# Nanobody variants against a RelE/ParE family toxin from Paenibacillaceae

The target is a type II toxin-antitoxin system RelE/ParE family toxin from Paenibacillaceae, and the binder is a nanobody. Both the structures and the verdicts on binding below are computed from predicted complexes; nothing here has been measured. Residues are numbered sequentially along each chain.

Target sequence: MSSESYIQPFIEQMIRNYRVDIRFKQGVLTEDLADYPKGDLKLILKAILKRFKTNSNPHDTVPGWVLHGDLKGAYKIRLLDEGIRIVYRIAEERADVTIVEIYAVGPRKNEMAYQIAKNRKDW

Starting nanobody sequence: QVQLQESGGGLVQAGGSLRLTCALSERTLSGYTIGWFRQPPGKEREFVASLDLDDGSTHYTDSVKGRFTISRDNAENTLYLQMNSLKTEDTAVYYCAAAFLPLENSADEYAYWGQGTQVTVSS

Structure prediction before any mutation:
């Protein structure tokens, strides 16, 4: 079972309910998410939903969400119990929708999620 | 794309019981939760109960715990809300609704709604 069975309804819900168009950089769906079990995939998607559910200004973030150094301009979401990190950027703000790009999902261990994101950095 | 249809509402005396039915259009709704909401006369819509279609876990608002039971018949693609020990304050239009991966069971997380069924509890 590929992650795509959850991904399409997730994307539709983000646009419908929160006006956020989630886009995944090449490799996120096929590499980063590919081997996560269904339960962890649900937690990853819920964490993204939670980040944007109530935020009418996507740049209105707490300081602990921002990344620095090589990943300056990006943000992180932490799943503390699972040791998972999600790296994203706010790519564009249109009148009707905010475009968010997910750059990496992976373990916090050995900074793996951040190394994956650095390899995909295009900003 | 998810269609929901409520039935089973009606007039009942306080202390009585009713069973509401929610028929679903889709048999496979991985990641979805079905919720019952109600709108009492002159009030805003409020959460009643929910059931996670993946693992069967349930949640109830405090005022209905011990009196209402949400359940599912997988063979008929149907959910039920069994309402026992009904009180006049349970009078409302009852809605079933579907959300993908809801966080707090708030109404704004639910994208698909039935048309509602009236429950009237007389003293």
């Amino acid at each position: 079972m590929s992650s795509e069975s959850y991904i399409q309804p997730f994307i539709e819900q983000m646009i419908r309910n929160y006006r956020v168009d989630i886009r995944f950089k090449q490799g996120v769906l096929t590499e980063d998410l590919a081997d996560y079990p269904k339960g962890d995939l649900k937690l990853i998607l819920k964490a993204i939903l939670k980040r944007f559910k109530t935020n009418s200004n996507p740049h209105d973030t707490v300081p602990g969400w921002v990344l620095h150094g090589d990943l300056k301009g990006a943000y992180k979401i932490r799943l503390l119990d699972e040791g998972i990190r999600i790296v994203y950027r706010i790519a564009e703000e249109r009148a009707d929708v905010t475009i968010v790009e997910i750059y990496a999902v992976g373990p916090r261990k050995n900074e793996m999620a951040y190394q994956i994101a650095k390899n995909r950095k295009d900003w | 794309q998810v269609q929901l249809q409520e039935s089973g509402g009606g007039l009942v005396q306080a202390g009585g019981s009713l069973r509401l039915t929610c028929a679903l259009s889709e048999r496979t709704l991985s990641g979805y939760t079905i919720g019952w909401f109600r709108q009492p006369p002159g009030k805003e819509r409020e959460f009643v109960a929910s059931l996670d279609l993946d693992d069967g876990s349930t949640h109830y608002t405090d005022s209905v715990k011990g009196r209402f039971t949400i359940s599912r018949d997988n063979a008929e693609n149907t959910l039920y809300l069994q309402m026992n020990s009904l009180k006049t304050e349970d009078t409302a239009v009852y809605y079933c609704a579907a959300a993908f991966l809801p966080l707090e069971n708030s109404a704004d997380e639910y994208a698909y709604w039935g048309q509602g069924t009236q429950v009237t509890v007389s003293s």

## 1. Leucine 101 to phenylalanine

The first variant changes leucine 101 to phenylalanine in CDR3 of the starting design, which is the first running best. Predicted binding is much weaker. In the running best, Leu101 rests against Lys42, Leu45, Lys46 and Leu49 of the target. With Phe101 the model gives no placement reliable enough to read new contacts from. The larger, rigid ring may not fit where leucine does. Leu101 stays.

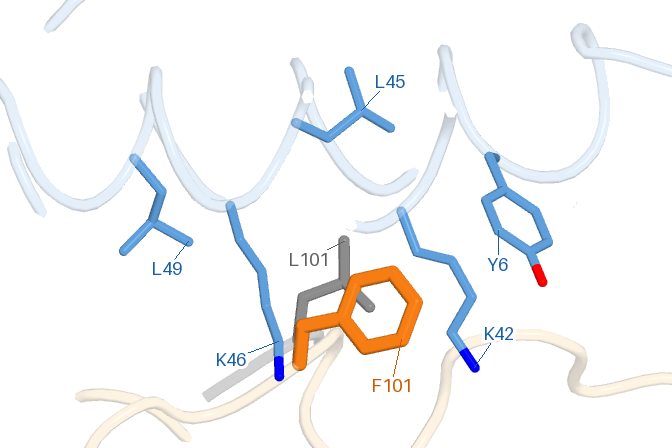
Close-up of leucine 101 to phenylalanine, with the old side chain in gray, the new one in orange and target residues including Lys42, Leu45, Lys46 and Leu49 in blue. Throughout, dashed lines are the polar contacts of just the one model drawn; the description keeps to bonds found in a majority of the models.

## 2. Aspartate 54 to asparagine

This variant carries the mutation of aspartate 54 to asparagine in CDR2, and it falls far behind the running best in the prediction. Asp54 hydrogen-bonds to the target's Tyr6 and forms a salt bridge with its Lys42. Asn54 keeps the bond to Tyr6 and adds one to Lys38, but it has no charge to offer Lys42. The neighboring Asp55 of the binder picks up that salt bridge, apparently without making good the loss. The likely reason is the missing negative charge at position 54. The running best is unchanged.

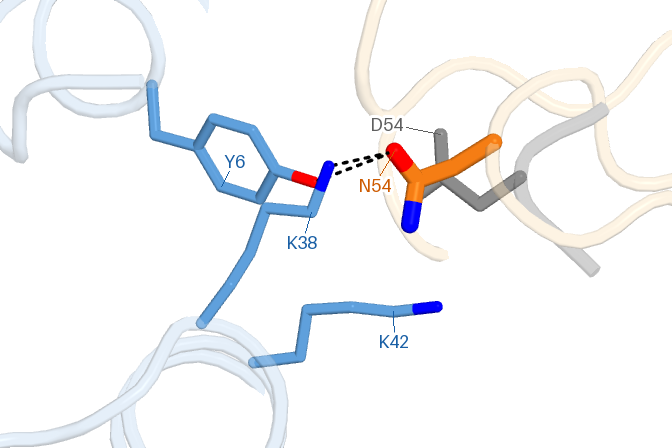
Close-up of aspartate 54 to asparagine, with the target's Tyr6, Lys38 and Lys42.

## 3. Proline 102 to glycine and alanine 107 to proline

Two CDR3 mutations come together here: proline 102 to glycine and alanine 107 to proline. The modelled interface deteriorates plainly. Neither position does much at the target: residue 102 only grazes Lys46 before and after, and residue 107 has no lasting contact in either version. The contacts therefore don't explain the result. Glycine loosens a chain and proline stiffens it, so altered loop flexibility is a possible cause, but the pair cannot be separated. Neither mutation is kept.

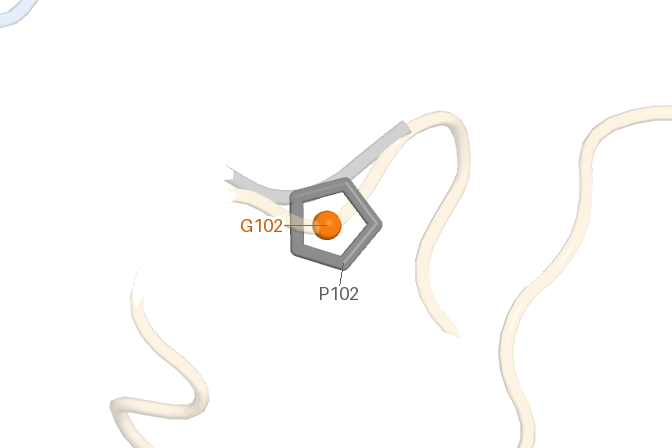
Close-up of proline 102 to glycine, with no target residue close enough to be drawn.

## 4. Tyrosine 32 to histidine and leucine 103 to glutamate

This variant joins tyrosine 32 to histidine, in CDR1, with leucine 103 to glutamate, in CDR3. The predicted effect is strongly negative. Tyr32 lies against the target's Pro9, while Leu103 sits among Lys46, Leu49, Lys50 and Lys53. The new complex has no trustworthy modelled placement, so the fate of these contacts is unknown. Glutamate could in principle attract the lysines, but it gives up leucine's greasy surface beside Leu49. Which mutation does the harm is not resolved, and both are dropped.

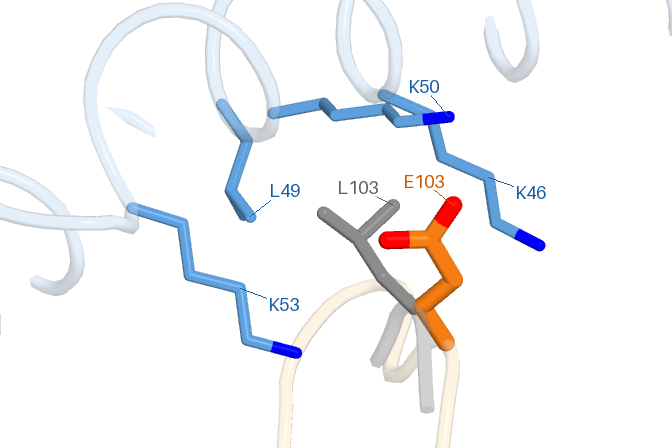
Close-up of leucine 103 to glutamate, with the target's Lys46, Leu49, Lys50 and Lys53.

## 5. Serine 30 to tryptophan and leucine 101 to tyrosine

Serine 30 to tryptophan in CDR1 is combined with leucine 101 to tyrosine in CDR3, and the variant comes out clearly behind in the prediction. Ser30 touches only the target's Tyr6; Trp30 reaches Met1, Tyr6 and Lys42. Tyr101, however, keeps only Lys46 from leucine's set of contacts. Around them, the binder's Phe100 moves off Tyr6 and Pro9 toward Lys42 and Leu45, Asp54 loses its hydrogen bond to Tyr6, and the Tyr32 side chain gains one to the backbone of Phe10. The wider reach of tryptophan seems not to offset these losses, though the two mutations are not tested apart. The running best stands.

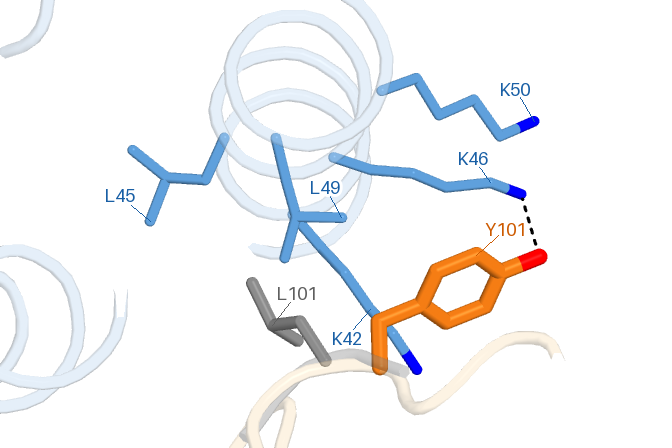
Close-up of leucine 101 to tyrosine, with the target's Lys42, Leu45, Lys46, Leu49 and Lys50.

## 6. Leucine 103 to isoleucine

With leucine 103 changed to isoleucine, predicted binding is essentially level with the running best. Ile103 still lies against the target's Leu49, Lys50 and Lys53, though it lets go of Lys46. Elsewhere, Tyr32 loses Pro9 and the backbone of Glu109 loses its hydrogen bond to Asn17. Isoleucine is as greasy as leucine and about the same size, which probably explains why so little changes. Leu103 is retained.

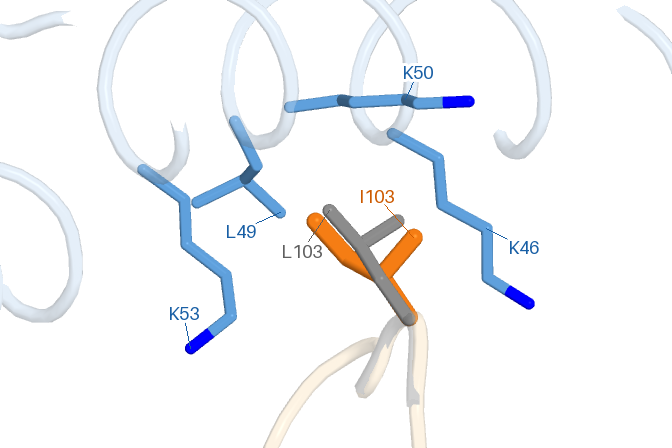
Close-up of leucine 103 to isoleucine, with the target's Lys46, Leu49, Lys50 and Lys53.

## 7. Serine 30 to asparagine and tyrosine 32 to phenylalanine

This CDR1 variant pairs serine 30 to asparagine with tyrosine 32 to phenylalanine. The prediction hardly distinguishes it from the running best. Asn30 remains against the target's Tyr6, as Ser30 was, and Phe32 remains against Pro9, as Tyr32 was; the binder's Phe100 also gains Leu45. Phenylalanine is tyrosine without the hydroxyl, so the ring is probably what matters at Pro9. Neither mutation is carried forward.

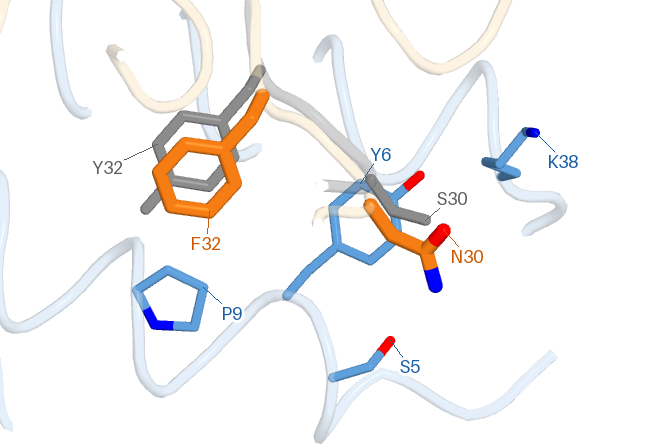
Close-up of serine 30 to asparagine and tyrosine 32 to phenylalanine, with the target's Ser5, Tyr6, Pro9 and Lys38.

## 8. Aspartate 54 to tyrosine

Aspartate 54 returns, this time changed to tyrosine, and the modelled interface deteriorates severely. The hydrogen bond to the target's Tyr6 and the salt bridge with Lys42 belong to Asp54; for Tyr54 the model offers no dependable set of contacts. Tyrosine is bulky and uncharged, so it cannot replace aspartate's attraction to lysine, a plausible reason for the drop. Asp54 remains.

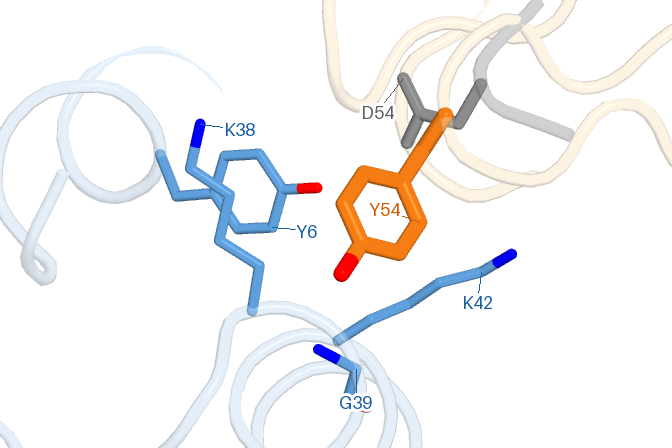
Close-up of aspartate 54 to tyrosine, with the target's Tyr6, Lys38, Gly39 and Lys42.

## 9. Leucine 101 to tyrosine and leucine 103 to valine

Both CDR3 leucines change here, leucine 101 to tyrosine and leucine 103 to valine. Predicted binding is far weaker than for the running best. Between them, the original leucines cover a stretch of the target from Lys42 to Lys53, including Leu45 and Leu49. No reliable placement emerges for the variant. Tyrosine is more polar than leucine and valine is shorter, so both may cover this greasy stretch less well, but their shares cannot be divided. Both leucines stay.

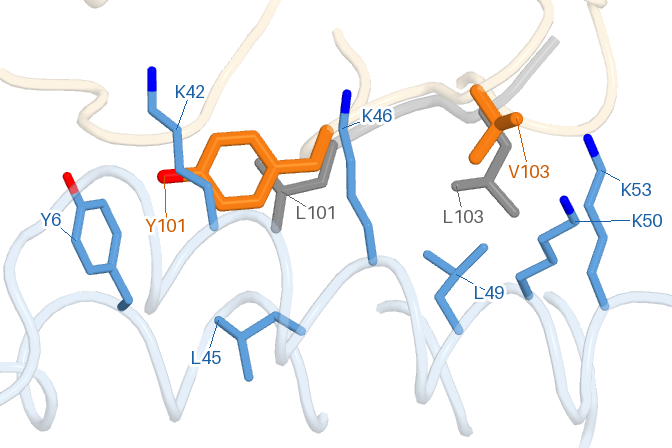
Close-up of leucine 101 to tyrosine and leucine 103 to valine, with target residues including Lys42, Leu45, Lys46, Leu49 and Lys53.

## 10. Glycine 31 to aspartate

Glycine 31 to aspartate, in CDR1, puts the variant plainly behind in the prediction. Gly31 barely meets the target's Tyr6, whereas Asp31 lies against it and forms a salt bridge with Lys38. The binder's Asp54 also moves against Lys38, and Asp55 gains a salt bridge with Lys42, while Ser30 loses Tyr6. On contacts alone this looks like a gain, so the contacts don't explain the weaker result. Gly31 is kept for now.

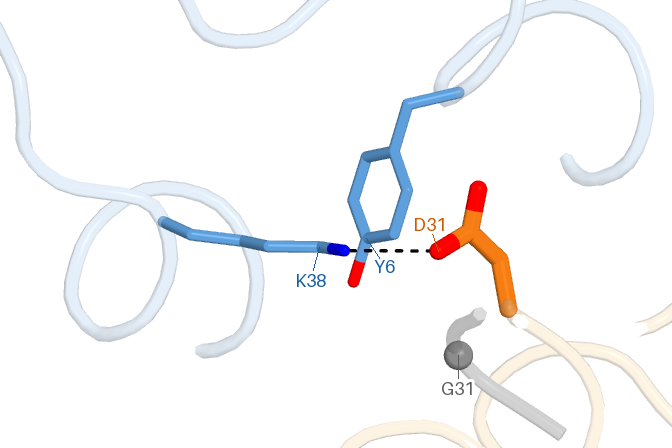
Close-up of glycine 31 to aspartate, with the target's Tyr6 and Lys38.

## 11. Alanine 111 to phenylalanine

Alanine 111 to phenylalanine, in CDR3, leaves the prediction about where it was. Both Ala111 and Phe111 rest against the target's Arg16. Tyr32 loses Pro9, and the Glu109 backbone loses its hydrogen bond to Asn17. The much larger ring finds no further target residue, which may be why it brings no benefit. The running best keeps Ala111.

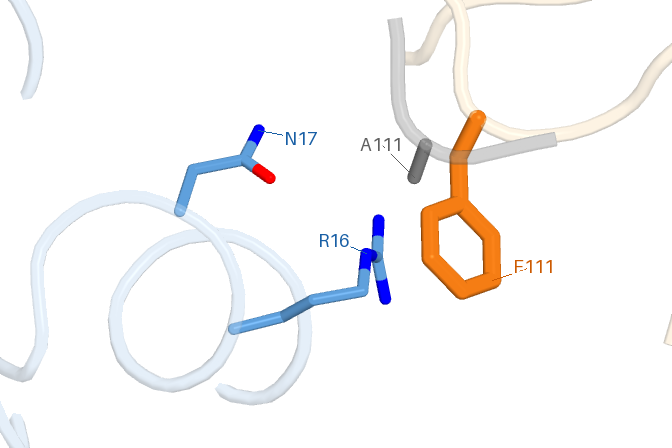
Close-up of alanine 111 to phenylalanine, with the target's Arg16 and Asn17.

## 12. Leucine 101 to tyrosine and alanine 111 to serine

Leucine 101 to tyrosine appears again, now with alanine 111 to serine. The predicted effect is strongly negative. Leu101 holds Lys42, Leu45, Lys46 and Leu49 of the target, and Ala111 touches Arg16; the variant's own contacts cannot be read with confidence. Tyrosine's added polarity may suit the greasy part of this surface poorly, but serine's share is unknown. Neither mutation is adopted.

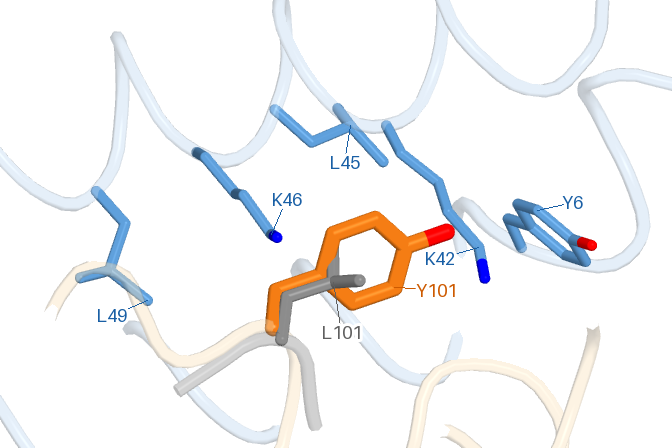
Close-up of leucine 101 to tyrosine, with the target's Tyr6, Lys42, Leu45, Lys46 and Leu49.

## 13. Aspartate 108 to proline

With aspartate 108 changed to proline in CDR3, the variant comes out clearly ahead in the prediction. Asp108 forms a salt bridge with the target's Lys53. Pro108 gives that up and only brushes Asn17, and the Glu109 backbone loses its hydrogen bond to Asn17. The contacts, then, point the other way. Proline's rigidity may steady the loop, though this is only an inference. The mutation is carried forward, and Pro108 belongs to the new running best.

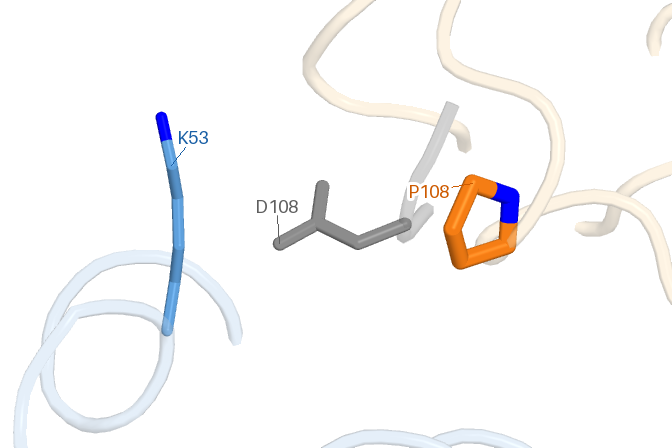
Close-up of aspartate 108 to proline, with the target's Lys53.

## 14. Aspartate 54 to leucine and tyrosine 112 to tryptophan

Built on Pro108, this variant combines aspartate 54 to leucine with tyrosine 112 to tryptophan in CDR3. It lands far behind the running best in the prediction. There, Asp54 hydrogen-bonds to the target's Tyr6 and forms salt bridges with Lys38 and Lys42. Leu54 still lies against both lysines, but without charge. Tyr112's faint contact with Glu12 disappears, as do those of Ser30 with Tyr6 and Tyr32 with Pro9. Lost charge at position 54 is a likely contributor, though tryptophan's part is not isolated. Both mutations are set aside.

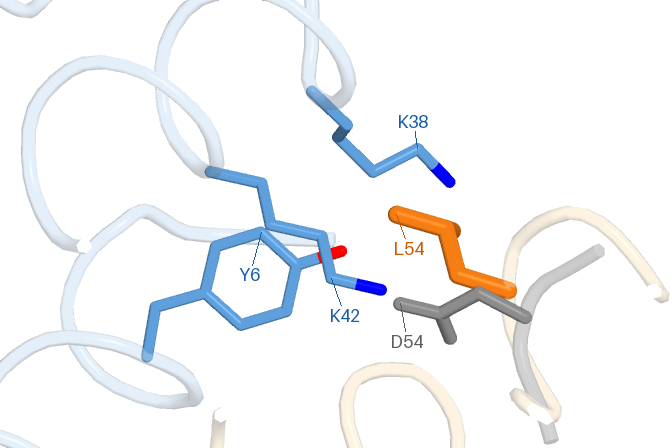
Close-up of aspartate 54 to leucine, with the target's Tyr6, Lys38 and Lys42.

## 15. Leucine 101 to proline

Leucine 101 to proline, tested alone, makes predicted binding much weaker. Leu101 again contacts the target's Lys42, Leu45, Lys46 and Leu49, and the model cannot place Pro101 convincingly. Proline is smaller and more rigid than leucine, so it probably cannot cover the same surface. Leu101 stays in the running best.

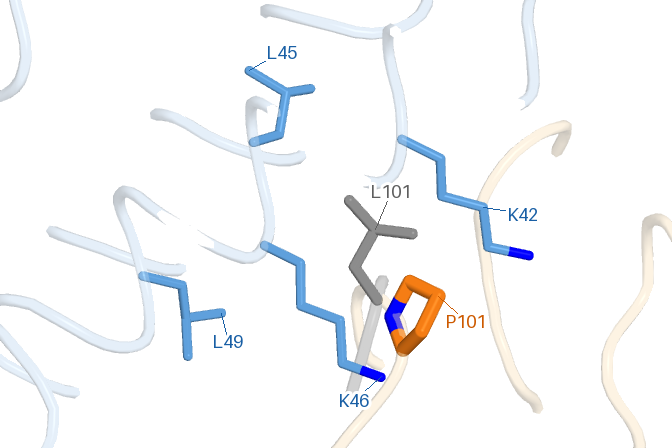
Close-up of leucine 101 to proline, with the target's Lys42, Leu45, Lys46 and Leu49.

## 16. Serine 30 to threonine and glycine 31 to phenylalanine

Serine 30 to threonine and glycine 31 to phenylalanine sit side by side in CDR1. The modelled interface improves by a large margin. Thr30 rests against the target's Met1 rather than Tyr6. Phe31 lies against Met1, Tyr6, Lys38, Leu41, Lys42 and Leu45, where Gly31 had almost nothing. Asp54 also settles against Lys38, and the Pro108 backbone gains a hydrogen bond to Arg16. A large aromatic ring probably suits this mostly greasy patch, but the two mutations are not tested separately. Both join Pro108 in the new running best.

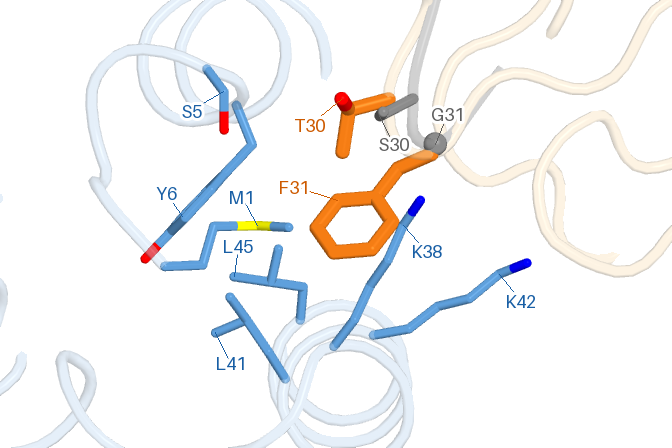
Close-up of glycine 31 to phenylalanine and serine 30 to threonine, with target residues including Met1, Tyr6, Lys38, Leu41, Lys42 and Leu45.

## 17. Leucine 103 to proline and tyrosine 110 to asparagine

This CDR3 variant pairs leucine 103 to proline with tyrosine 110 to asparagine, and predicted binding is much weaker. Leu103 touches the target's Lys46, Leu49, Lys50 and Lys53; Pro103 holds none of them steadily. The Tyr110 backbone hydrogen bond to Arg16 gives way to contact and a hydrogen bond between Asn110 and Gln13. Leu101 trades Leu49 for Phe10, Phe31 loses Met1, and Glu104 no longer rests against Lys53. Losing leucine's greasy surface may well contribute, but the pair is not separated. The running best is unchanged.

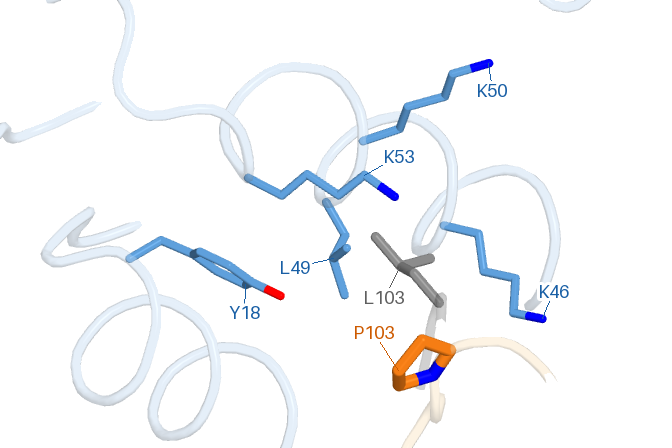
Close-up of leucine 103 to proline, with the target's Tyr18, Lys46, Leu49, Lys50 and Lys53.

The best design overall is therefore the starting nanobody with Thr30, Phe31 and Pro108, predicted to bind far more strongly than the start.

Final nanobody sequence: QVQLQESGGGLVQAGGSLRLTCALSERTLTFYTIGWFRQPPGKEREFVASLDLDDGSTHYTDSVKGRFTISRDNAENTLYLQMNSLKTEDTAVYYCAAAFLPLENSAPEYAYWGQGTQVTVSS

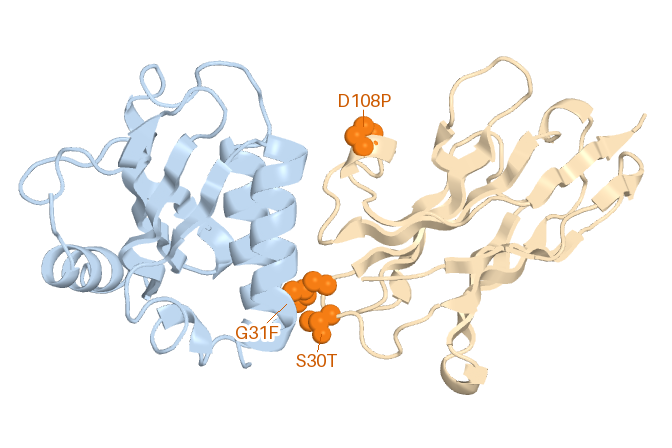
The whole final complex, with the target in pale blue, the binder in pale orange and the side chains that differ from the start as orange spheres.

## What this target wants from a binder

The predictions favor a binder that offers greasy side chains to the target's Tyr6, Pro9, Leu41, Leu45 and Leu49, and negative charge to the lysines among them.

In CDR3, position 101 calls for leucine: phenylalanine and proline each fail alone, and tyrosine falls behind in every pairing. Position 103 accepts leucine or isoleucine; glutamate, valine and proline all appear in much weaker variants, but always with a second mutation. Phe100, against Tyr6, Pro9 and Phe10, is never varied, so its importance is untested.

In CDR2, position 54 favors aspartate. Asparagine and tyrosine are much worse alone, as is leucine in a pair, even where contact with the lysines survives. Asp52, which forms a salt bridge with Lys42, is untested.

In CDR1, a large aromatic at position 31 looks promising, with the caution that Phe31 arrives together with Thr30. Aspartate there is weaker despite its salt bridge, so adding charge near a lysine is no guarantee. At position 32, an aromatic ring against Pro9 seems sufficient, with or without the hydroxyl.

Proline is favored at position 108 but not at 101, so its value depends on its place in the loop. At position 111, enlarging alanine to phenylalanine brings nothing. Contact alone is an imperfect guide: Pro108 gives up a salt bridge and still comes out ahead.